Interviewer: A tryptophan sits in a helical part of the site on our target, a ComF family protein from Ezakiella, possibly just one domain of it. The binder is a nanobody, numbered sequentially along its chain.

Target: MQGNCPICKRGKGLVCDQCFSEFKRNDAQVKLKYVDQTITPFTYDGILKDIMLDFKFGKNYAWGKILGQVLYRALAEEDFDFKSYDLVTFIPSDFIRMAKRGFNQAELMAKSFAECAGLDCRATMRRTKLQKESHKATGKVRENIDHKFKAKESGLKGAKRVIIIDDIITTGRTISEAGKCIKLATNAEVLALALLGDYK

Starting nanobody: DVQLVESGGGLVQPGGSLRLSCAASGDTLSGNYMGWYRQAPGKQRELVATIASRAFTNYADSVKGRFTISRDNAKNTVYLQMNSLRPEDTAVYYCNAIKAPRRSDPVRYWGQGTLVTVSS

In silico complex, binder last:
């Protein structure tokens, strides 16, 4: 079955060359604690911001495969050395959001990215705290996100260089805590990789 | 913080049309994920339509083809055009915004709602 580009609806493939070329590149160099390198090829802006919102809140899980391939392509165009890494992993979702959505955005992207890169993808950590729901009928409602993790040691067997995937990096606190978790369990080198950076 | 105020509700005959508006104040809607939800008495609040941009909209099956969500960022307003209304569309309609801040903790904002009654 031949698919049209989900962005322009005319180009061929998952994301056509024209749409890909229009994504706003991120030139920021970011250093984060407990992470040896950070890569965020695109800025949280424009059409990618809209896509990410649809992915996260519109329950459009089909974006997972698409955005993972976009992430792979962005690194491949820069001659990234995929083969120097042992393992792709991802920021875990909390239990309540998994029950409501049925998927983890970072996991879907990571699986697609790893498939393109020819790398194993495994869950390596879980969140340590259940998220409590905040129910207000009207007004402001803030979703509470736990940033603490515990390693799944079986997922980390033999890994020496690990890629941690998330959808967006802002302050970097979440992915730094994930990096810390992995380094304490296995002392691996860690790449923090996200599709979007929002470092302002 | 964003404050959302819905308007445009009222009484309408089956087959009629209404246009709901959701005006925002206190902050801009640009770049936020917007939606319309509805709640009939004794029922759970249900999704009606969402919009990230003109190209990225979603609709509940029960309203697809009859309702259209749109936004005007210059007026800081989201609209729901409701055509071919049915008695089953009777509900309080709520505007919702999800502000995805630079931090990983998204914030949802709800309006107070506007009543739509579809009756002969």
């Amino acid at each position: 079955m031949q698919g049209n580009c989900p962005i322009c609806k005319r180009g061929k493939g998952l994301v056509c060359d024209q749409c890909f070329s229009e994504f706003k590149r991120n030139d920021a160099q970011v250093k984060l604690k407990y992470v040896d390198q950070t890569i965020t090829p695109f800025t949280y802006d424009g059409i990618l911001k809209d896509i990410m919102l649809d992915f996260k809140f519109g329950k459009n899980y089909a974006w997972g495969k698409i955005l993972g391939q976009v992430l792979y392509r962005a690194l491949a165009e820069e001659d990234f050395d995929f083969k120097s890494y042992d393992l792709v992993t991802f920021i875990p979702s909390d239990f309540i959001r998994m029950a409501k959505r049925g998927f983890n955005q970072a996991e879907l992207m990571a699986k697609s990215f790893a498939e393109c890169a020819g790398l194993d993808c495994r869950a390596t950590m879980r969140r340590t705290k259940l998220q409590k729901e905040s129910h207000k009928a009207t007004g402001k409602v803030r979703e509470n996100i736990d940033h603490k993790f515990k390693a799944k040691e079986s997922g980390l067997k033999g890994a020496k260089r690990v890629i941690i995937i998330d959808d967006i990096i802002t302050t970097g606190r979440t992915i730094s805590e994930a990096g810390k978790c992995i380094k304490l369990a296995t002392n691996a080198e860690v790449l923090a990789l996200a599709l979007l950076g929002d470092y302002k | 913080d964003v404050q959302l105020v819905e308007s445009g509700g009222g009484l309408v005959q089956p087959g009629g049309s209404l246009r709901l508006s959701c005006a925002a104040s206190g902050d801009t809607l640009s770049g936020n994920y917007m939606g319309w939800y509805r709640q009939a008495p004794g029922k759970q609040r249900e999704l009606v339509a969402t919009i990230a941009s003109r190209a990225f909209t979603n609709y509940a099956d029960s309203v697809k083809g009859r309702f259209t969500i749109s936004r005007d960022n210059a007026k800081n307003t989201v609209y729901l055009q409701m055509n071919s209304l049915r008695p089953e569309d009777t509900a309080v309609y709520y505007c919702n915004a999800i502000k995805a801040p630079r931090r990983s903790d998204p914030v949802r904002y709800w309006g107070q709602g506007t009543l739509v009654t579809v009756s002969s």

What kind of evidence do we have?

Designer: Every structure and outcome here is computed, not measured. The starting nanobody, our first baseline, has no reliably modelled pose.

Interviewer: Then Ala52, in its CDR2, has no known partner. Is A52I likely to make the binder stickier?

Designer: No, likely less sticky. The pose stays uncertain, so contacts cannot explain why.

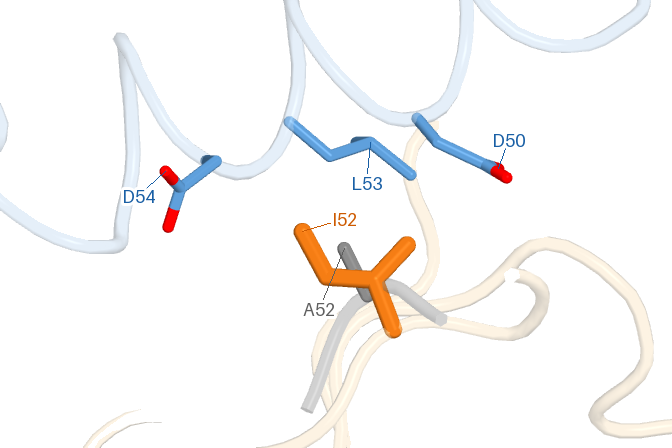
A52I near target Asp50, Leu53 and Asp54, with the old side chain gray, the new one orange and target residues blue. Throughout, dashed lines are the polar contacts of just the one model drawn; some don't hold up in repeat predictions, and the text doesn't count them.

Interviewer: Would Y33N in CDR1 with S104N in CDR3, both without established contacts, alter binding?

Designer: Yes, it is predicted to weaken. Again no dependable pose emerges to interpret.

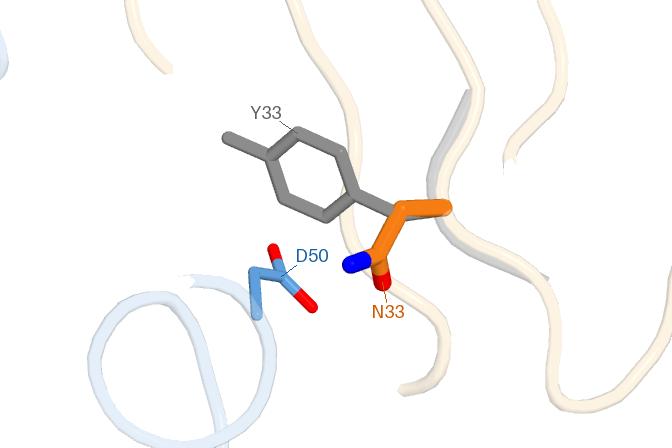
Y33N near target Asp50, with the old binder laid onto the new pose.

Interviewer: Ala52 and CDR3's Arg108 also lack known partners. Will the target be held less tightly after A52S and R108E?

Designer: No, far more tightly in the prediction, making this the baseline. Ser52 hydrogen-bonds to target Asp50, and Glu108 rests against target Phe57. A small hydroxyl plausibly suits that carboxylate, though either change could be responsible.

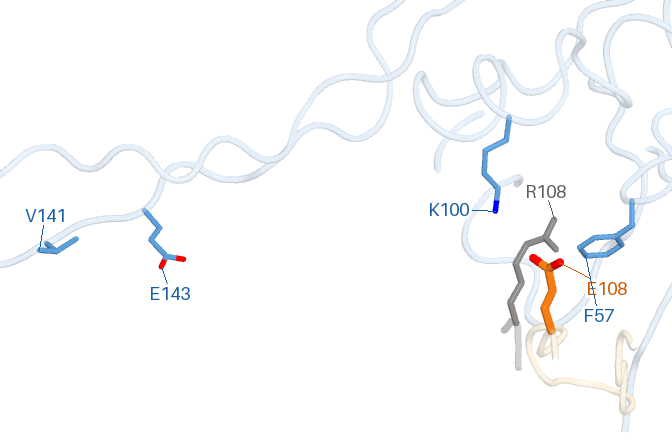
R108E with target Phe57, Val141 and Glu143.

Interviewer: Binder Arg102, in CDR3, forms a salt bridge with target Asp198. Is R102P likely to be stickier?

Designer: No, likely less sticky. Proline only grazes Asp198, and losing the charge pair is the probable cost.

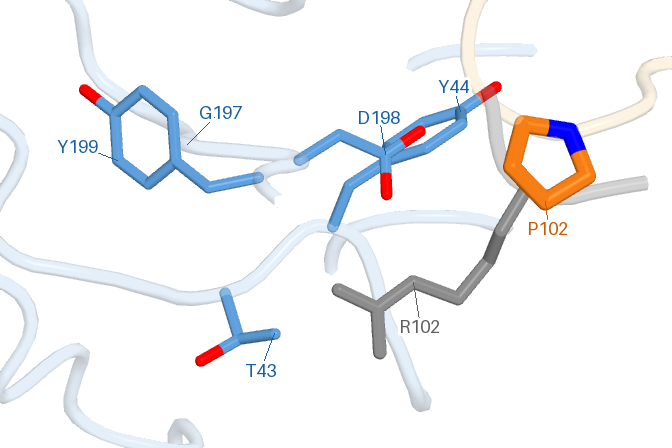
R102P with target Tyr44, Asp198 and Tyr199.

Interviewer: Binder Tyr33 touches target Leu53 and hydrogen-bonds to Asp54, while CDR3's Pro106 leans on target Phe57. Would Y33F with P106V bind differently?

Designer: Yes, more strongly by prediction, and both carry forward. Phe33 lies across target Leu53, Asp54, Phe57 and Gly58, and Val106 makes a backbone hydrogen bond with target Val141. The ring may settle better without its hydroxyl, and valine supplies the backbone NH that proline lacks. Their shares are unknown.

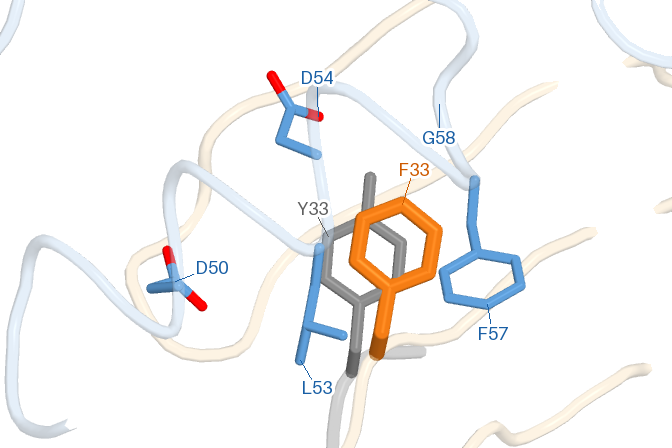
Y33F with target Leu53, Asp54, Phe57 and Gly58.

Interviewer: Binder Ser52 and Ser53 both hydrogen-bond to target Asp50. Does the grip loosen with S52Q and S53A?

Designer: Yes, it is expected to. Gln52 reaches Asp50's backbone, while Ala53 has no lasting contact. The longer glutamine may displace the loop, but this round cannot separate the changes.

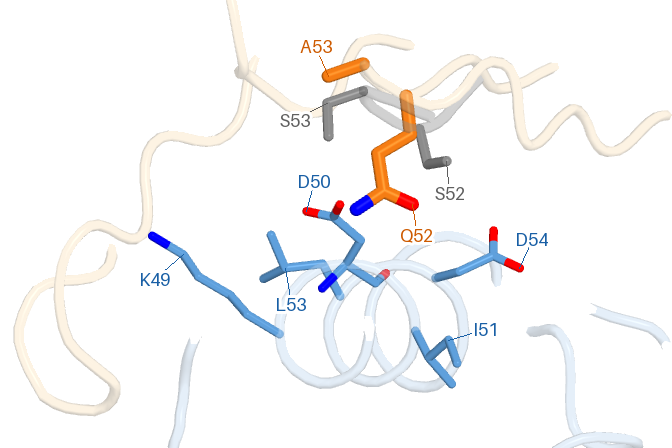
S52Q and S53A with target Lys49, Asp50 and Asp54.

Interviewer: Binder Ser52 holds target Asp50, and Glu108 now pairs backbones with target Gly139. Are S52R and E108S likely to add stickiness?

Designer: No, the binder is likely far less sticky, with no trustworthy pose. Arginine could complement Asp50's charge, but position 52 may lack room for it. E108S may also contribute.

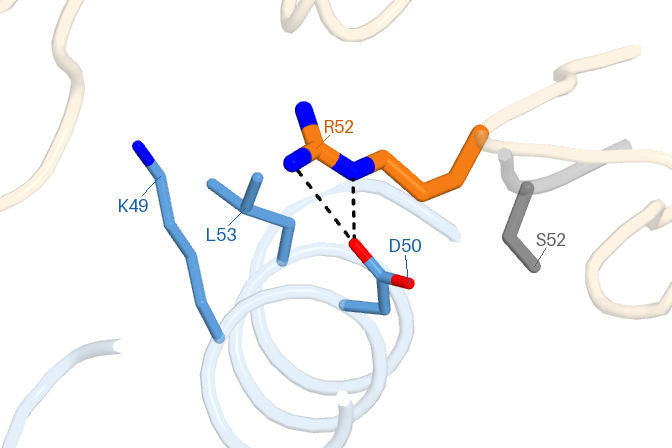
S52R with target Lys49, Asp50 and Leu53.

Interviewer: In CDR2, Phe56 nestles against target Ile47, Ile51 and Trp63, and Asn58 hydrogen-bonds to target Asp54 and Asn60. Would F56N with N58L make a difference?

Designer: Yes, predicted binding is far weaker, and the pose becomes uncertain. The pair puts a polar group at a greasy patch and a greasy one among polar partners, so both are plausible mismatches.

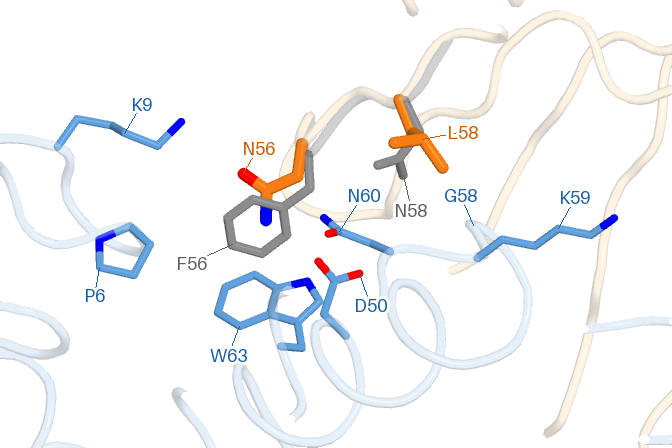
F56N and N58L near target Gly58, Asn60 and Trp63, with the variant laid onto the earlier pose.

Interviewer: Binder Ser53 bonds to target Asp50, and Glu108 to Gly139's backbone. Will the hold be looser after S53N and E108H?

Designer: No, about equally tight as modelled, so the baseline stays. Asn53 keeps the backbone bond to Asp50. His108 touches target Phe57 and bonds to Val141 and Glu143. These new contacts bring no evident net gain.

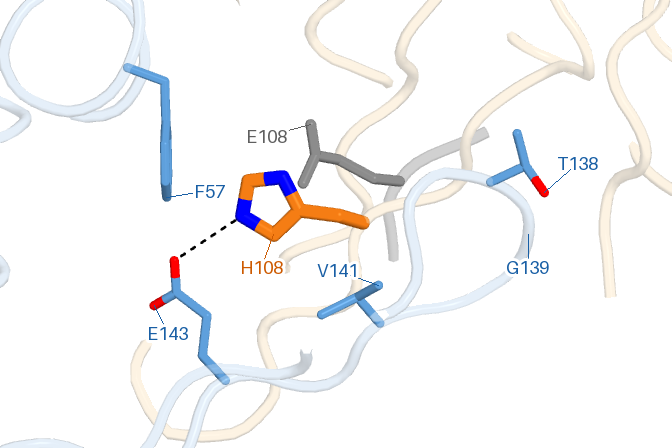
E108H with target Phe57, Val141 and Glu143.

Interviewer: Binder Arg102 pairs with target Asp198, near Lys200, while Ser104 has no steady partner. Is R102I with S104D likely to be stickier?

Designer: No, likely much less sticky. Asp104 hydrogen-bonds to target Thr170, but Ile102 loses hold, and binder Ala100 loses its backbone bonds to target Tyr44 and Lys49. As with proline, the missing salt bridge probably matters.

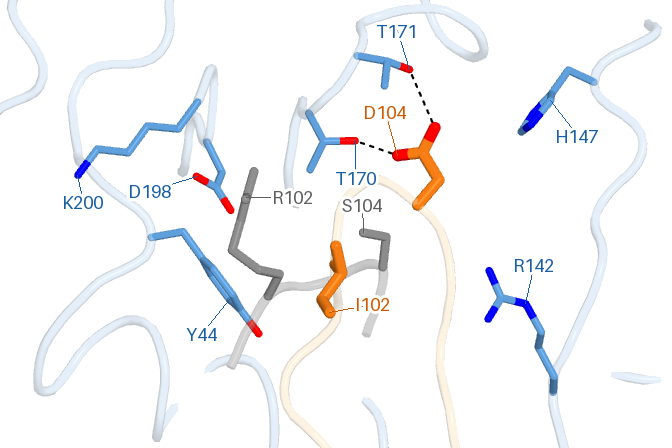
R102I and S104D with target Thr170, Asp198 and Lys200.

Interviewer: Binder Phe33 covers target Leu53, Asp54, Phe57 and Gly58, and CDR3's Val107 touches target Lys140. Would F33N with V107N change binding?

Designer: Yes, it is computed to be far weaker, without a credible pose. Both designs with Asn33 fare poorly, suggesting a ring is needed, although each carries another change.

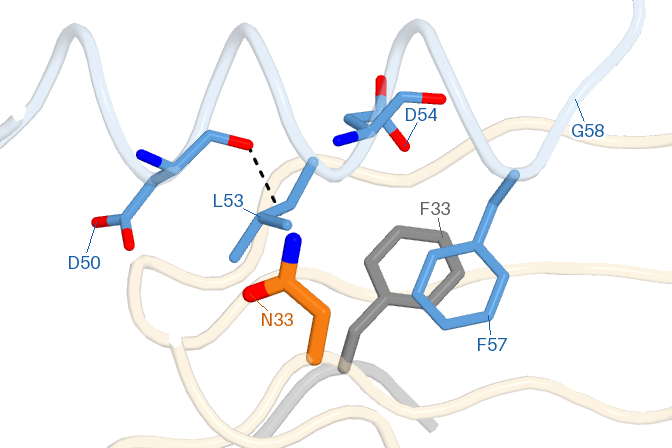
F33N with target Leu53, Asp54 and Phe57.

Interviewer: CDR2's Arg54 lies against target Ile47 and Asp50. Will the target be bound less tightly after R54A?

Designer: No, more tightly in the prediction, giving a new baseline. Ala54 hydrogen-bonds to Asp50 through its backbone. The arginine has no salt bridge there in the preceding baseline, and shedding its bulk may let the loop sit closer.

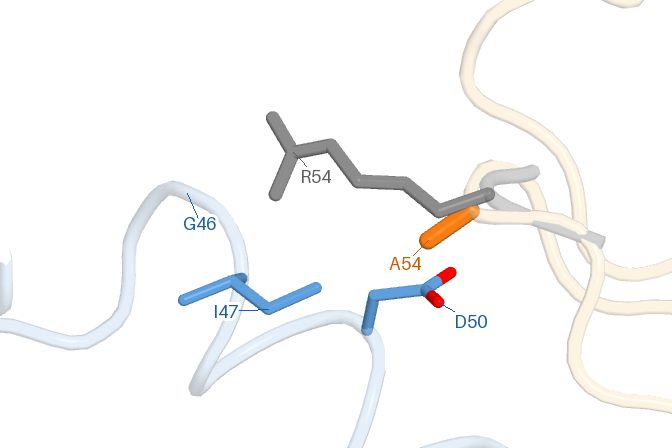
R54A with target Gly46, Ile47 and Asp50.

Interviewer: Binder Phe33 keeps its patch, while CDR3's Ala100 touches target Leu53 and makes backbone bonds to Tyr44 and Lys49. Are F33Y and A100D likely to increase stickiness?

Designer: No, they likely reduce it greatly. Tyr33 hydrogen-bonds to target Asp54 and Gly58, but Asp100 only brushes Tyr44 and Lys49, and binder Ser52 and Ser53 lose bonds to Asp50. A carboxylate probably fits poorly in alanine's place, though the tyrosine may share the blame.

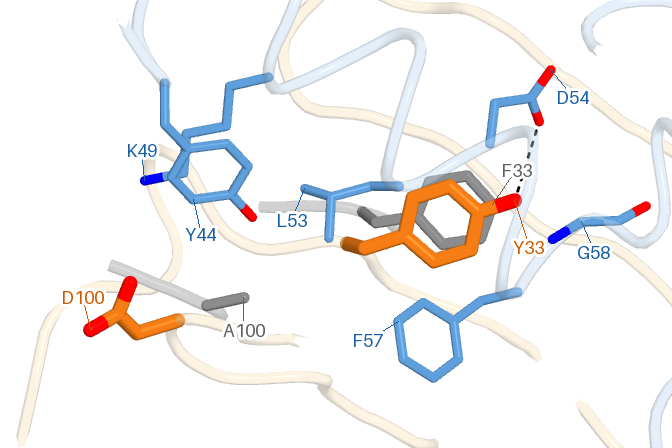
F33Y and A100D with target Tyr44, Lys49, Leu53 and Asp54.

Interviewer: Would A100G alone, at that same alanine, bind any differently?

Designer: Yes, far more weakly by prediction. Gly100 keeps the bond to target Tyr44 but loses Lys49 and Leu53. Alanine's methyl probably both fills a small space and steadies the loop.

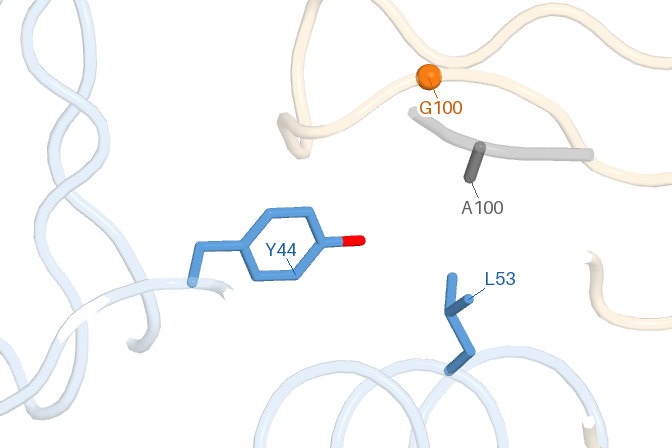
A100G with target Tyr44 and Leu53.

Interviewer: CDR2's Thr50 skims target Phe57 and Gly58, and Asn58 bonds to target Asp54 and Asn60. Does the grip slacken with T50V and N58R?

Designer: Yes, greatly, as modelled. Val50 scarcely meets Asp54. Arg58 gains a salt bridge with it, yet binder Phe33 loses target Phe57 and Gly58. The long arginine may disturb neighbouring packing, though its effect is not isolated.

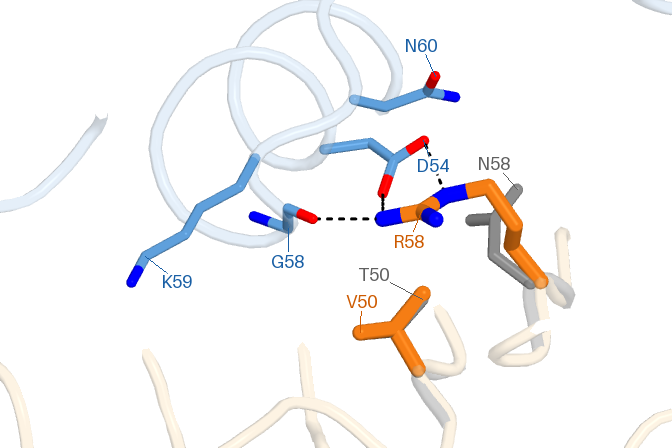
N58R and T50V near target Asp54, Gly58 and Asn60, with the old binder laid onto the new pose.

Interviewer: Binder Ser53 bonds to target Asp50 through backbone and side chain, while CDR3's Asp105 has no stable contact. Is S53A with D105E likely to be stickier?

Designer: Yes, likely stickier, and both are kept. Ala53 retains the backbone bond, so the hydroxyl seems dispensable, which casts suspicion on Gln52 in the earlier pairing. Glu105 has no steady partner either, and the contacts leave the gain unexplained.

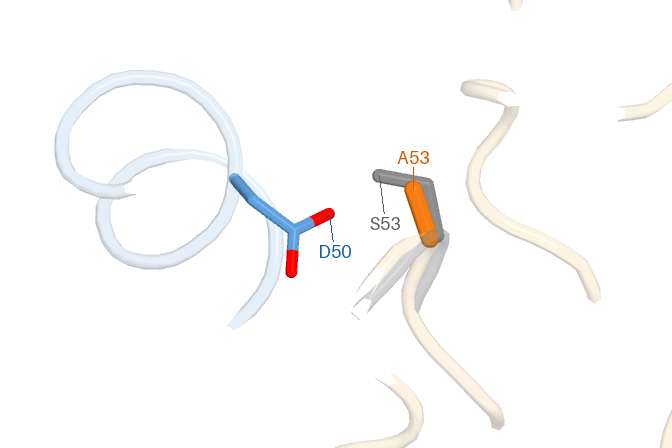
S53A with target Asp50.

Interviewer: Which design comes out best overall?

Designer: That one, carrying Y33F, A52S, S53A, R54A, D105E, P106V and R108E. It has a confidently modelled interface and far better predicted binding than the start.

Final nanobody: DVQLVESGGGLVQPGGSLRLSCAASGDTLSGNFMGWYRQAPGKQRELVATISAAAFTNYADSVKGRFTISRDNAKNTVYLQMNSLRPEDTAVYYCNAIKAPRRSEVVEYWGQGTLVTVSS

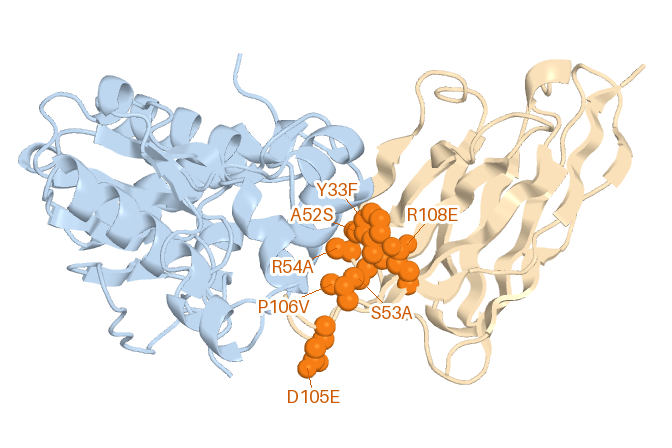
The final complex, with the target pale blue, the binder pale orange and side chains differing from the start as orange spheres.

Interviewer: What does this target want from a binder?

Designer: The predictions favor two aromatic anchors: binder Phe33 over target Leu53 through Gly58, and binder Phe56 against target Ile7, Ile47, Ile51 and Trp63. They favor a compact CDR2, with Ser52's hydroxyl and the backbones of Ala53 and Ala54 gathered around target Asp50, and Asn58 bridging target Asp54 and Asn60.

In CDR3, they favor Ala100 tucked against target Leu53, and Arg102 paired with target Asp198. Binder Ile98 also meets target Phe57, and Arg103 pairs with target Asp167, though neither is varied.

They disfavor bulk at binder positions 52 and 54, asparagine replacing either ring, glycine or aspartate at 100, and losing the arginine at 102. Several of these preferences rest on paired changes, and an added salt bridge or hydrogen bond does not seem to compensate for disturbing the anchors.